The target is a thioesterase domain-containing protein, or possibly one domain of it.

Target sequence: MFIASYISQAETALSNFWRTRPLVDDEPIYIARKASCSLHRPLRYDDLARFSVSVNKIGGKSIGFVVAVETGNELAAEVEILWLAVRGDEHDPAPLPEDTRDWLYKYLA

Starting nanobody, numbered sequentially along the chain: EVQLVESGGGLVQAGGSLRLSCVASGIDIRDDIMAWYRQPPGNERDWVATIDPLGTNYADSVKGRFTVSRDNAKNTLYLQMNSLEPEDTATYYCWDDDPDIWGQGTLVTVSS

In silico complex, binder last:
């Protein structure tokens, strides 16, 4: 289905973006707590889509991302993804590392 | 301006129940990631329970006994504490993820 395809590809784009972050010691685990998709116009079967990641929220222990889906320089969809930082077997919420927070601010929309 | 105020703490016998409230002002808590923490006397602050858009999660030590919930109309977070044990004695703190703010705490004392 087109919505599930947008979310799946947006998560791939987010994963690629995330791999470019600075390395930090003792990093928390990030788990997705919400994903939503806003459809502005349909993509055609053979359209070339570009996925662009930005940050829309930096909480004490969470990160909000927006993945813009564009074709022909027009916005086709936006996928919002909320991550919670956690630690340990109980997944208690953990603060964002300082270097990670600083890096995320560079992409804050 | 933005404030979280906990209430409902007090002295209770082991096996008893207590309900904590955290009233927010200056922000709308709907869909925020929020949590309860507790600090036992002479110890560090420990995580108790979280509520977020997907649901609730609990520390193993309170699972099945404590329930976190939210009343959007009252802009209030709750912690229902059942089957209280002396080890639950602590100052309980409400936390909101964005704007990353803490309440001042409410003391819960569980006597044997």
């Amino acid at each position: 289905m087109f919505i599930a395809s947008y979310i799946s590809q947006a998560e791939t784009a987010l994963s690629n973006f995330w791999r470019t972050r600075p390395l930090v010691d003792d990093e928390p685990i990030y788990i997705a707590r919400k994903a939503s998709c806003s459809l502005h116009r349909p993509l055609r079967y053979d359209d070339l889509a570009r996925f662009s990641v930005s940050v829309n929220k930096i909480g004490g222990k969470s990160i909000g991302f927006v993945v813009a889906v564009e074709t022909g320089n027009e916005l086709a969809a936006e996928v919002e993804i909320l991550w919670l930082a956690v630690r340990g077997d109980e997944h208690d919420p953990a603060p964002l590392p300082e270097d990670t927070r600083d890096w995320l601010y560079k992409y804050l929309a | 301006e933005v404030q979280l105020v906990e209430s409902g703490g007090g002295l209770v016998q082991a096996g008893g129940s207590l309900r904590l409230s955290c009233v927010a002002s200056g922000i709308d808590i709907r869909d925020d990631i929020m949590a309860w923490y507790r600090q036992p006397p002479g110890n560090e602050r420990d995580w108790v329970a979280t509520i977020d858009p997907l649901g609730t999660n609990y520390a193993d030590s309170v699972k099945g006994r404590f329930t976190v919930s939210r009343d959007n109309a009252k802009n209030t977070l709750y912690l229902q504490m059942n089957s209280l044990e002396p080890e639950d004695t602590a100052t309980y703190y409400c936390w909101d993820d964005d704007p990353d703010i803490w309440g001042q705490g409410t003391l819960v004392t569980v006597s044997s």

All structures and outcomes here are model predictions, so experiments might show different effects on binding.

The first variant put valine in place of the binder's Ile33 in CDR1 and asparagine in place of Gly55 in CDR2, which probably left it binding far less tightly. Ile33 had rested against the target's Leu82 and Leu84, while Gly55 had made no consistent contact. The variant could not be placed reliably on the target. Valine may have shortened a hydrophobic contact, or losing glycine may have strained the loop, but the two effects could not be separated.

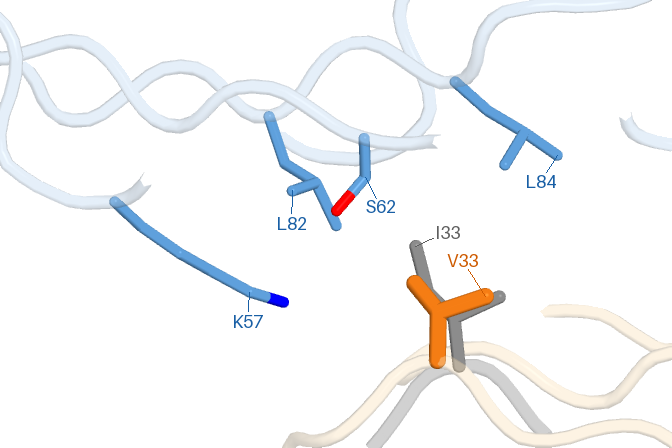
Valine (orange) in place of Ile33 (gray), with the target's Lys57, Ser62, Leu82 and Leu84 in blue. The close-ups each come from a single predicted structure, whose polar contacts are dashed; some don't hold up in repeat predictions, and the text doesn't count them.

Leucine in place of the binder's Ile33, made alone, appeared in the predictions to compromise binding severely. No dependable binding arrangement emerged. Leucine matches isoleucine in size and hydrophobicity but branches one carbon farther from the backbone, which suggested that the target's two leucines required a particular shape.

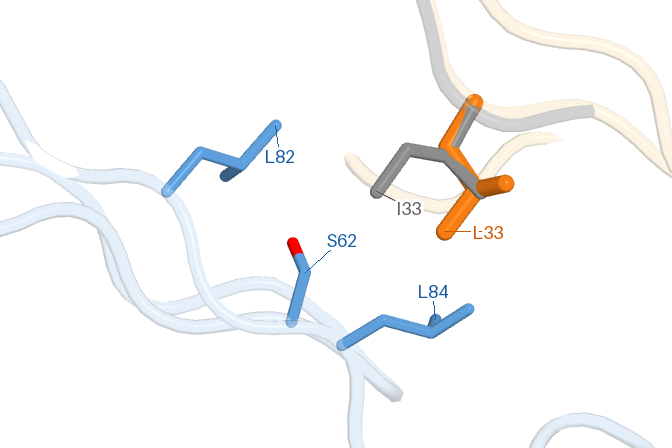
Leucine in place of Ile33, with the target's Ser62, Leu82 and Leu84.

Swapped into the working design, still the starting sequence, valine in place of Asp52 in CDR2 and proline in place of Asp97 in CDR3 greatly impaired predicted binding. Asp52 had formed a salt bridge with the target's Arg33. Asp97 had formed one with the target's Lys57, lain against Gly59, and hydrogen-bonded to the backbone from Gly60 to Ser62 and to the Ser62 side chain. Neither replacement carries a charge or a polar side chain, and the variant's position was uncertain. Either edit could have been responsible.

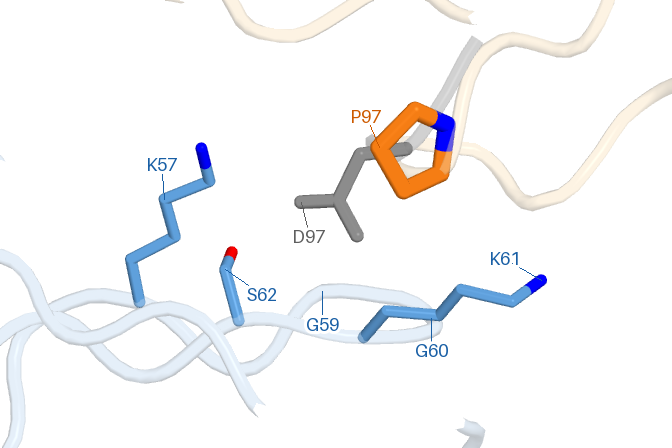
Proline in place of Asp97, overlaid on the earlier pose, with the target's Lys57 and Gly59 to Ser62.

For the variant with glutamine in place of Leu54 in CDR2, the computed strength of binding stayed about the same. Glutamine lay against the target's Arg33 as leucine had, so this contact did not seem to need a large hydrophobic group. The working design kept leucine.

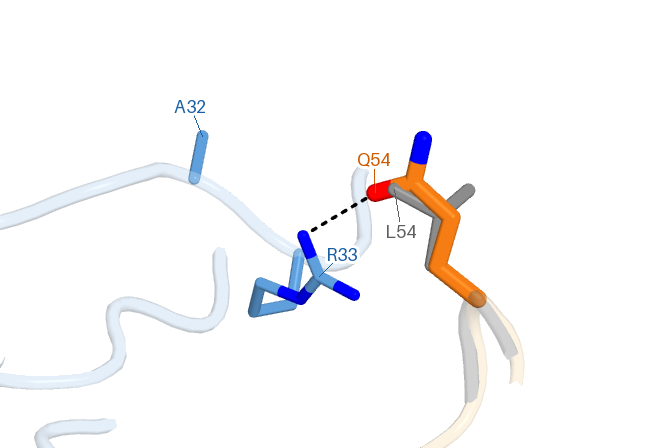
Glutamine in place of Leu54, with the target's Ala32 and Arg33.

Aspartate in place of Leu54 probably left the binder holding the target much more weakly. An acid beside the target's Arg33 might look attractive, yet no reliable complex was obtained. The binder's Asp52 already paired with that arginine, and a second negative charge so close may have disturbed the loop.

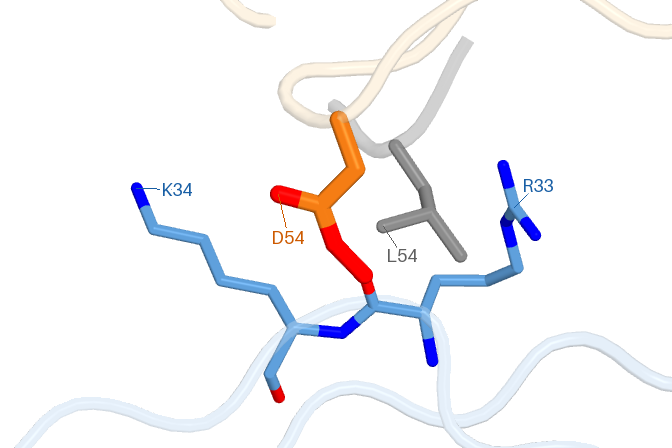
Aspartate in place of Leu54, with the target's Arg33 and Lys34.

According to the model, alanine in place of Leu54 appeared to boost binding. Alanine still touched the target's Arg33, and no new contact explained the gain. A small neutral side chain may have offered enough contact with less bulk to accommodate. Ala54 entered the working design.

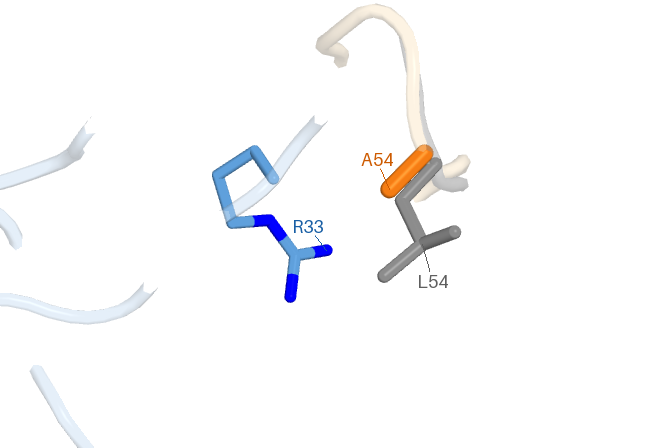
Alanine in place of Leu54, with the target's Arg33.

Introduced into that design, lysine in place of the binder's Ala59 in CDR2 improved predicted binding. Both residues only grazed the target's Glu90, and the one new feature was a close approach of like charges, the binder's Asp46 and the target's Asp92. The contacts therefore did not explain the result, although a positive charge may have eased the meeting of two acidic surfaces. Lys59 was carried forward.

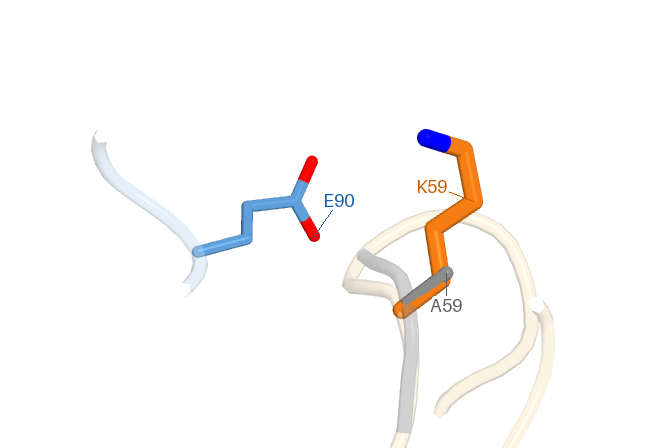
Lysine in place of Ala59, with the target's Glu90.

With glutamate in place of Asp100 in CDR3, the modelled strength of binding was essentially unchanged. Either acid sat against the target's Gly60. The binder's Tyr37 gained a hydrogen bond to the target's Lys61, and its Asp98 reached the target's Gly59, but these additions brought no clear benefit. Asp100 stayed.

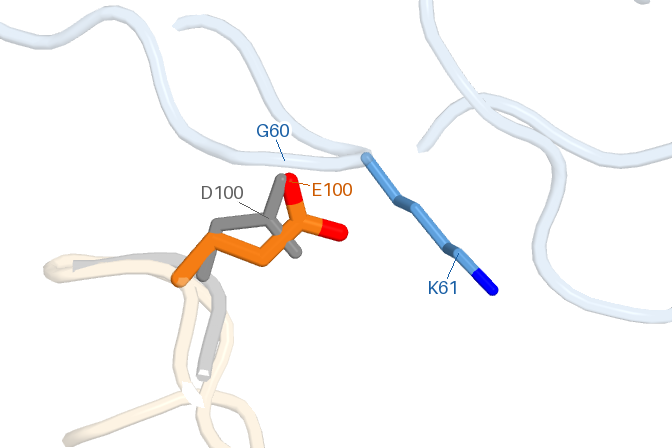
Glutamate in place of Asp100, with the target's Gly60 and Lys61.

Leucine in place of the binder's Ile33, combined with tyrosine in place of Pro53 in CDR2, probably loosened binding a great deal. Leu33 only brushed the target's Ser62 and Leu84, losing the firm contact with both leucines. Proline had touched the target's Lys34 and Leu82; tyrosine kept Lys34 and hydrogen-bonded to the backbone of Arg33, while the binder's Ala54 lost contact with that arginine. Since leucine alone had already been damaging, tyrosine's own effect remained unknown.

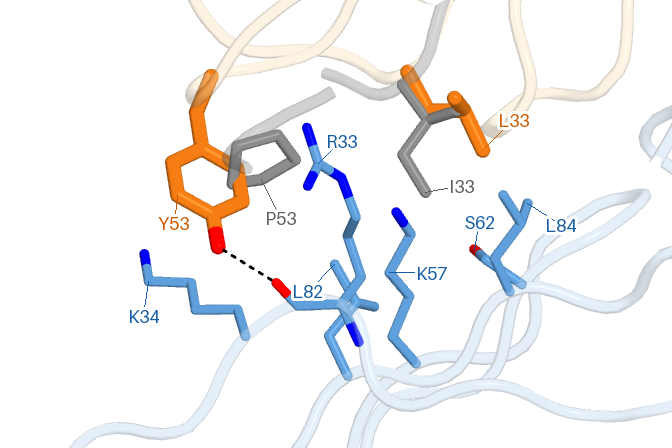
Leucine in place of Ile33 and tyrosine in place of Pro53, with target residues including Arg33, Lys34, Leu82 and Leu84.

In the predictions, glutamate in place of Asp97 appeared to weaken binding sharply. It kept the salt bridge with the target's Lys57 and a hydrogen bond to Ser62, but lost every bond to the backbone from Gly60 to Ser62. The binder's Pro53 also parted from Leu82, and Ala54 from Arg33, while its Trp47 and Asn57 gained contacts with the target's Glu90. One extra methylene group seemed to push the carboxylate out of register with the target loop, so charge alone was not enough.

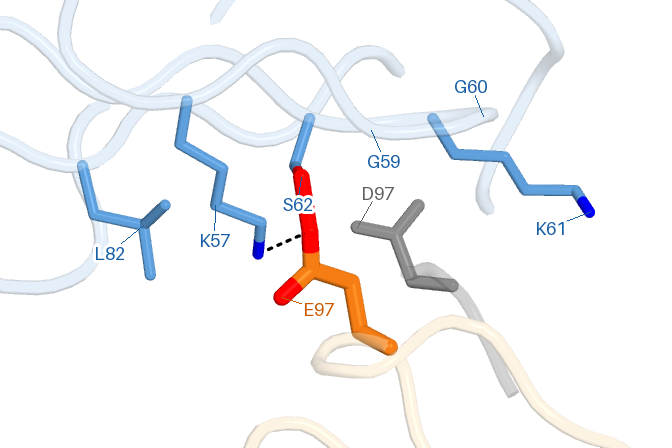
Glutamate in place of Asp97, with the target's Lys57, Gly59 to Ser62, and Leu82.

Placed in the working design, asparagine in place of Asp97 heavily impaired computed binding. The variant had no trustworthy placement on the target. Asparagine has nearly the shape of aspartate, but it is neutral and trades one hydrogen-bond acceptor for a donor. Taken with the glutamate result, this suggested that the target loop needed both the carboxylate and its short reach.

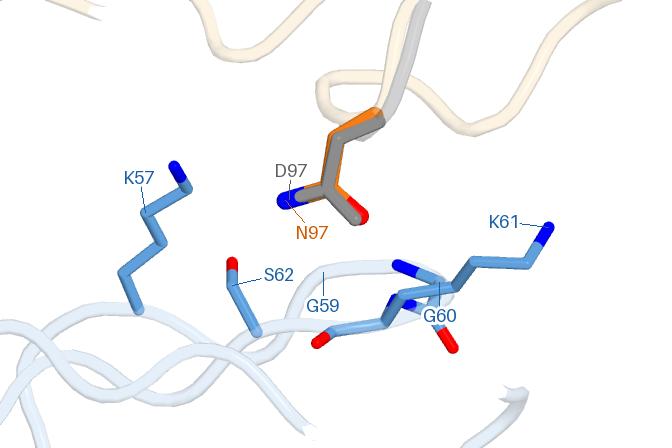
Asparagine in place of Asp97, overlaid on the earlier pose, with the target's Lys57 and Gly59 to Ser62.

For the variant with serine in place of Pro53 and proline in place of Asp98 in CDR3, the predicted strength of binding grew. Serine kept the contact with the target's Lys34 but not Leu82, and proline leaned on the target's Lys57 as aspartate had. Elsewhere on the binder, Asp31 gained a salt bridge with the target's Lys34, Tyr37 a hydrogen bond to Lys61, and Asn57 one to the backbone of Glu90.

The binder's Asp97 gave up its salt bridge and its backbone-to-backbone bond with the target's Gly60, but kept its other hydrogen bonds to the loop, which hinted that these mattered more. Serine may have relaxed CDR2, and proline may have stiffened CDR3, though neither could be credited alone. Both joined the working design.

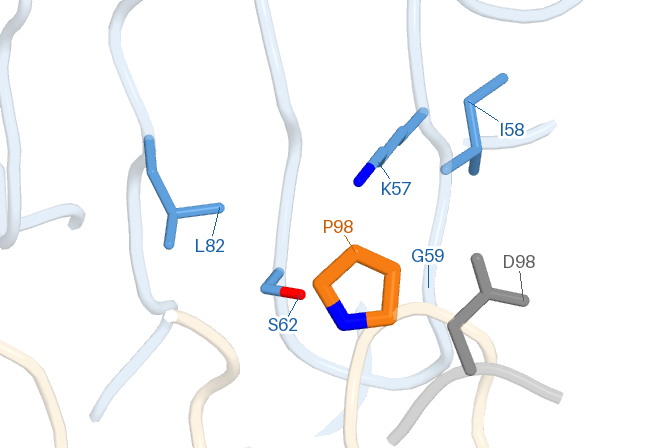
Proline in place of Asp98, with the target's Lys57, Ile58, Gly59, Ser62 and Leu82.

Threonine in place of the binder's Ile33 probably made binding far weaker. No convincing complex was found. Threonine branches where isoleucine does, but it is shorter and brings a hydroxyl group toward the target's Leu82 and Leu84. This patch seemed to need isoleucine's full hydrophobic surface as well as its shape.

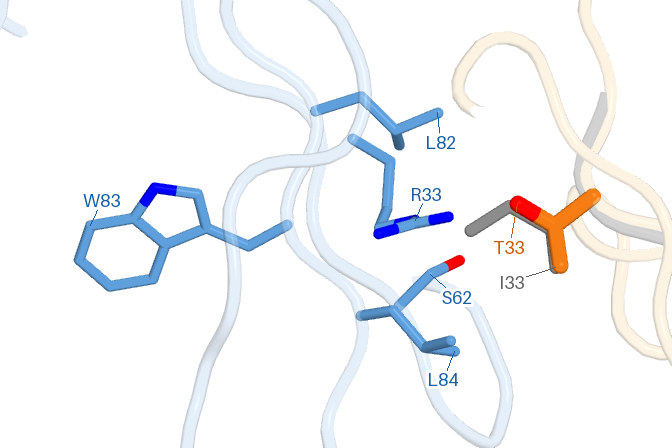
Threonine in place of Ile33, overlaid on the earlier pose, with target residues including Leu82, Trp83 and Leu84.

By the model's account, glutamate in place of Asp31 in CDR1 appeared to be neutral for binding. The salt bridge with the target's Lys34 survived, although the close packing against it did not. A flexible lysine can presumably meet an acid of either length, unlike the backbone groups around the binder's Asp97. Asp31 was retained.

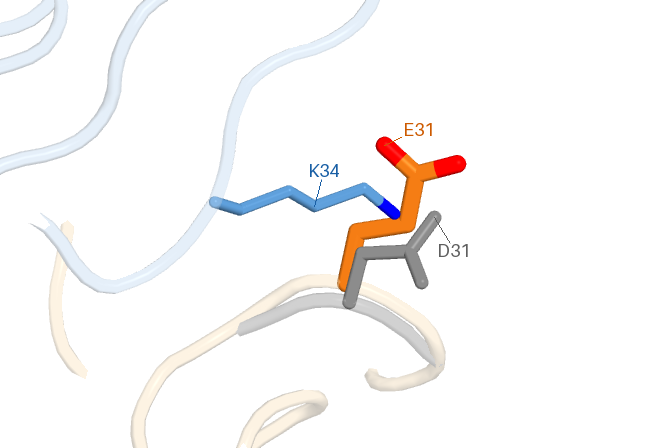
Glutamate in place of Asp31, with the target's Lys34.

Substituted into the working design, alanine in place of Pro98 impaired predicted binding. Proline had sat against the target's Lys57, whereas alanine only skimmed Lys57 and Gly59. The binder lost the Asp31 salt bridge, the Tyr37 hydrogen bond and the packing of Asp52 on the target's Arg33. A new salt bridge from its Lys59 to the target's Glu90 and added contacts from Asp97 to the target loop did not compensate. Proline's ring may have supplied both contact surface and a useful backbone shape, and Pro98 stayed.

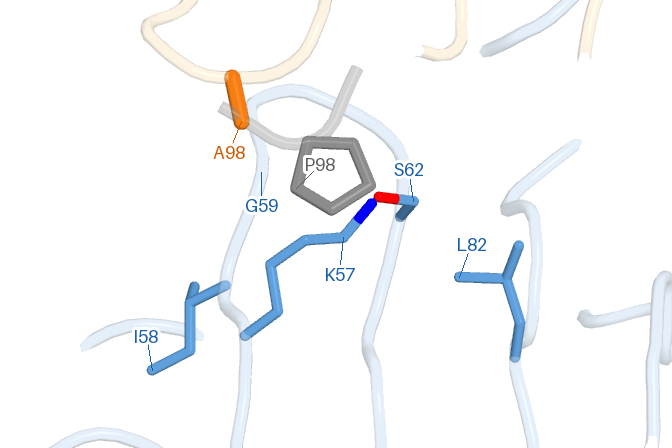
Alanine in place of Pro98, with the target's Lys57, Ile58, Gly59, Ser62 and Leu82.

For the variant with threonine in place of Ser53, the expected strength of binding held roughly steady. Serine had rested on the target's Lys34, while threonine made only glancing contact with Arg33 and Lys34. The position seemed to tolerate either small hydroxyl-bearing residue, and serine was kept.

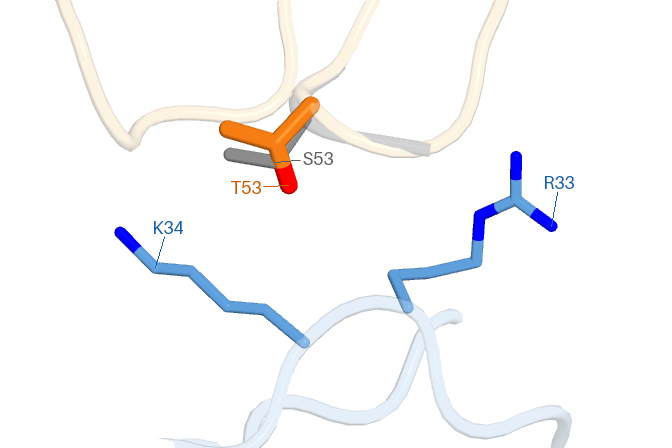
Threonine in place of Ser53, with the target's Arg33 and Lys34.

The best design overall carried serine in place of Pro53, alanine in place of Leu54, lysine in place of Ala59 and proline in place of Asp98. It was predicted to bind far better than the starting nanobody, with a confidently modelled interface.

Final sequence: EVQLVESGGGLVQAGGSLRLSCVASGIDIRDDIMAWYRQPPGNERDWVATIDSAGTNYKDSVKGRFTVSRDNAKNTLYLQMNSLEPEDTATYYCWDDPPDIWGQGTLVTVSS

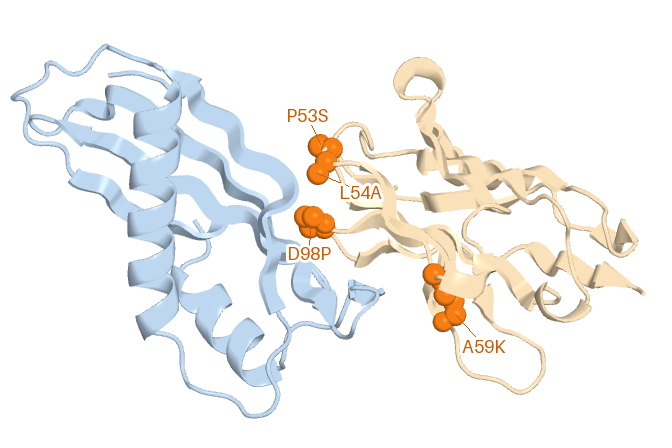
The final complex, with the target in pale blue, the binder in pale orange and the side chains that differ from the start as orange spheres.

Against this target, the predictions favored two closely fitted binder residues: isoleucine at 33, against the target's Leu82 and Leu84, and aspartate at 97, hydrogen-bonded to the target's Gly60 to Ser62. Around them, they favored proline at binder position 98 against the target's Lys57, small neutral residues at 53 and 54, and lysine at 59. Either acid served at 31, facing the target's Lys34, and at 100, beside its Gly60.

The favored design also kept Asp52 paired with the target's Arg33, Trp47 against its Asp92 and Pro93, Tyr37 and Trp95 at its Lys61, and Asn57 and Asp60 at its Glu90, though none of these binder residues was varied alone. The predictions argued against aspartate at binder position 54, alanine at 98 and, most consistently, even conservative replacements for Ile33 or Asp97.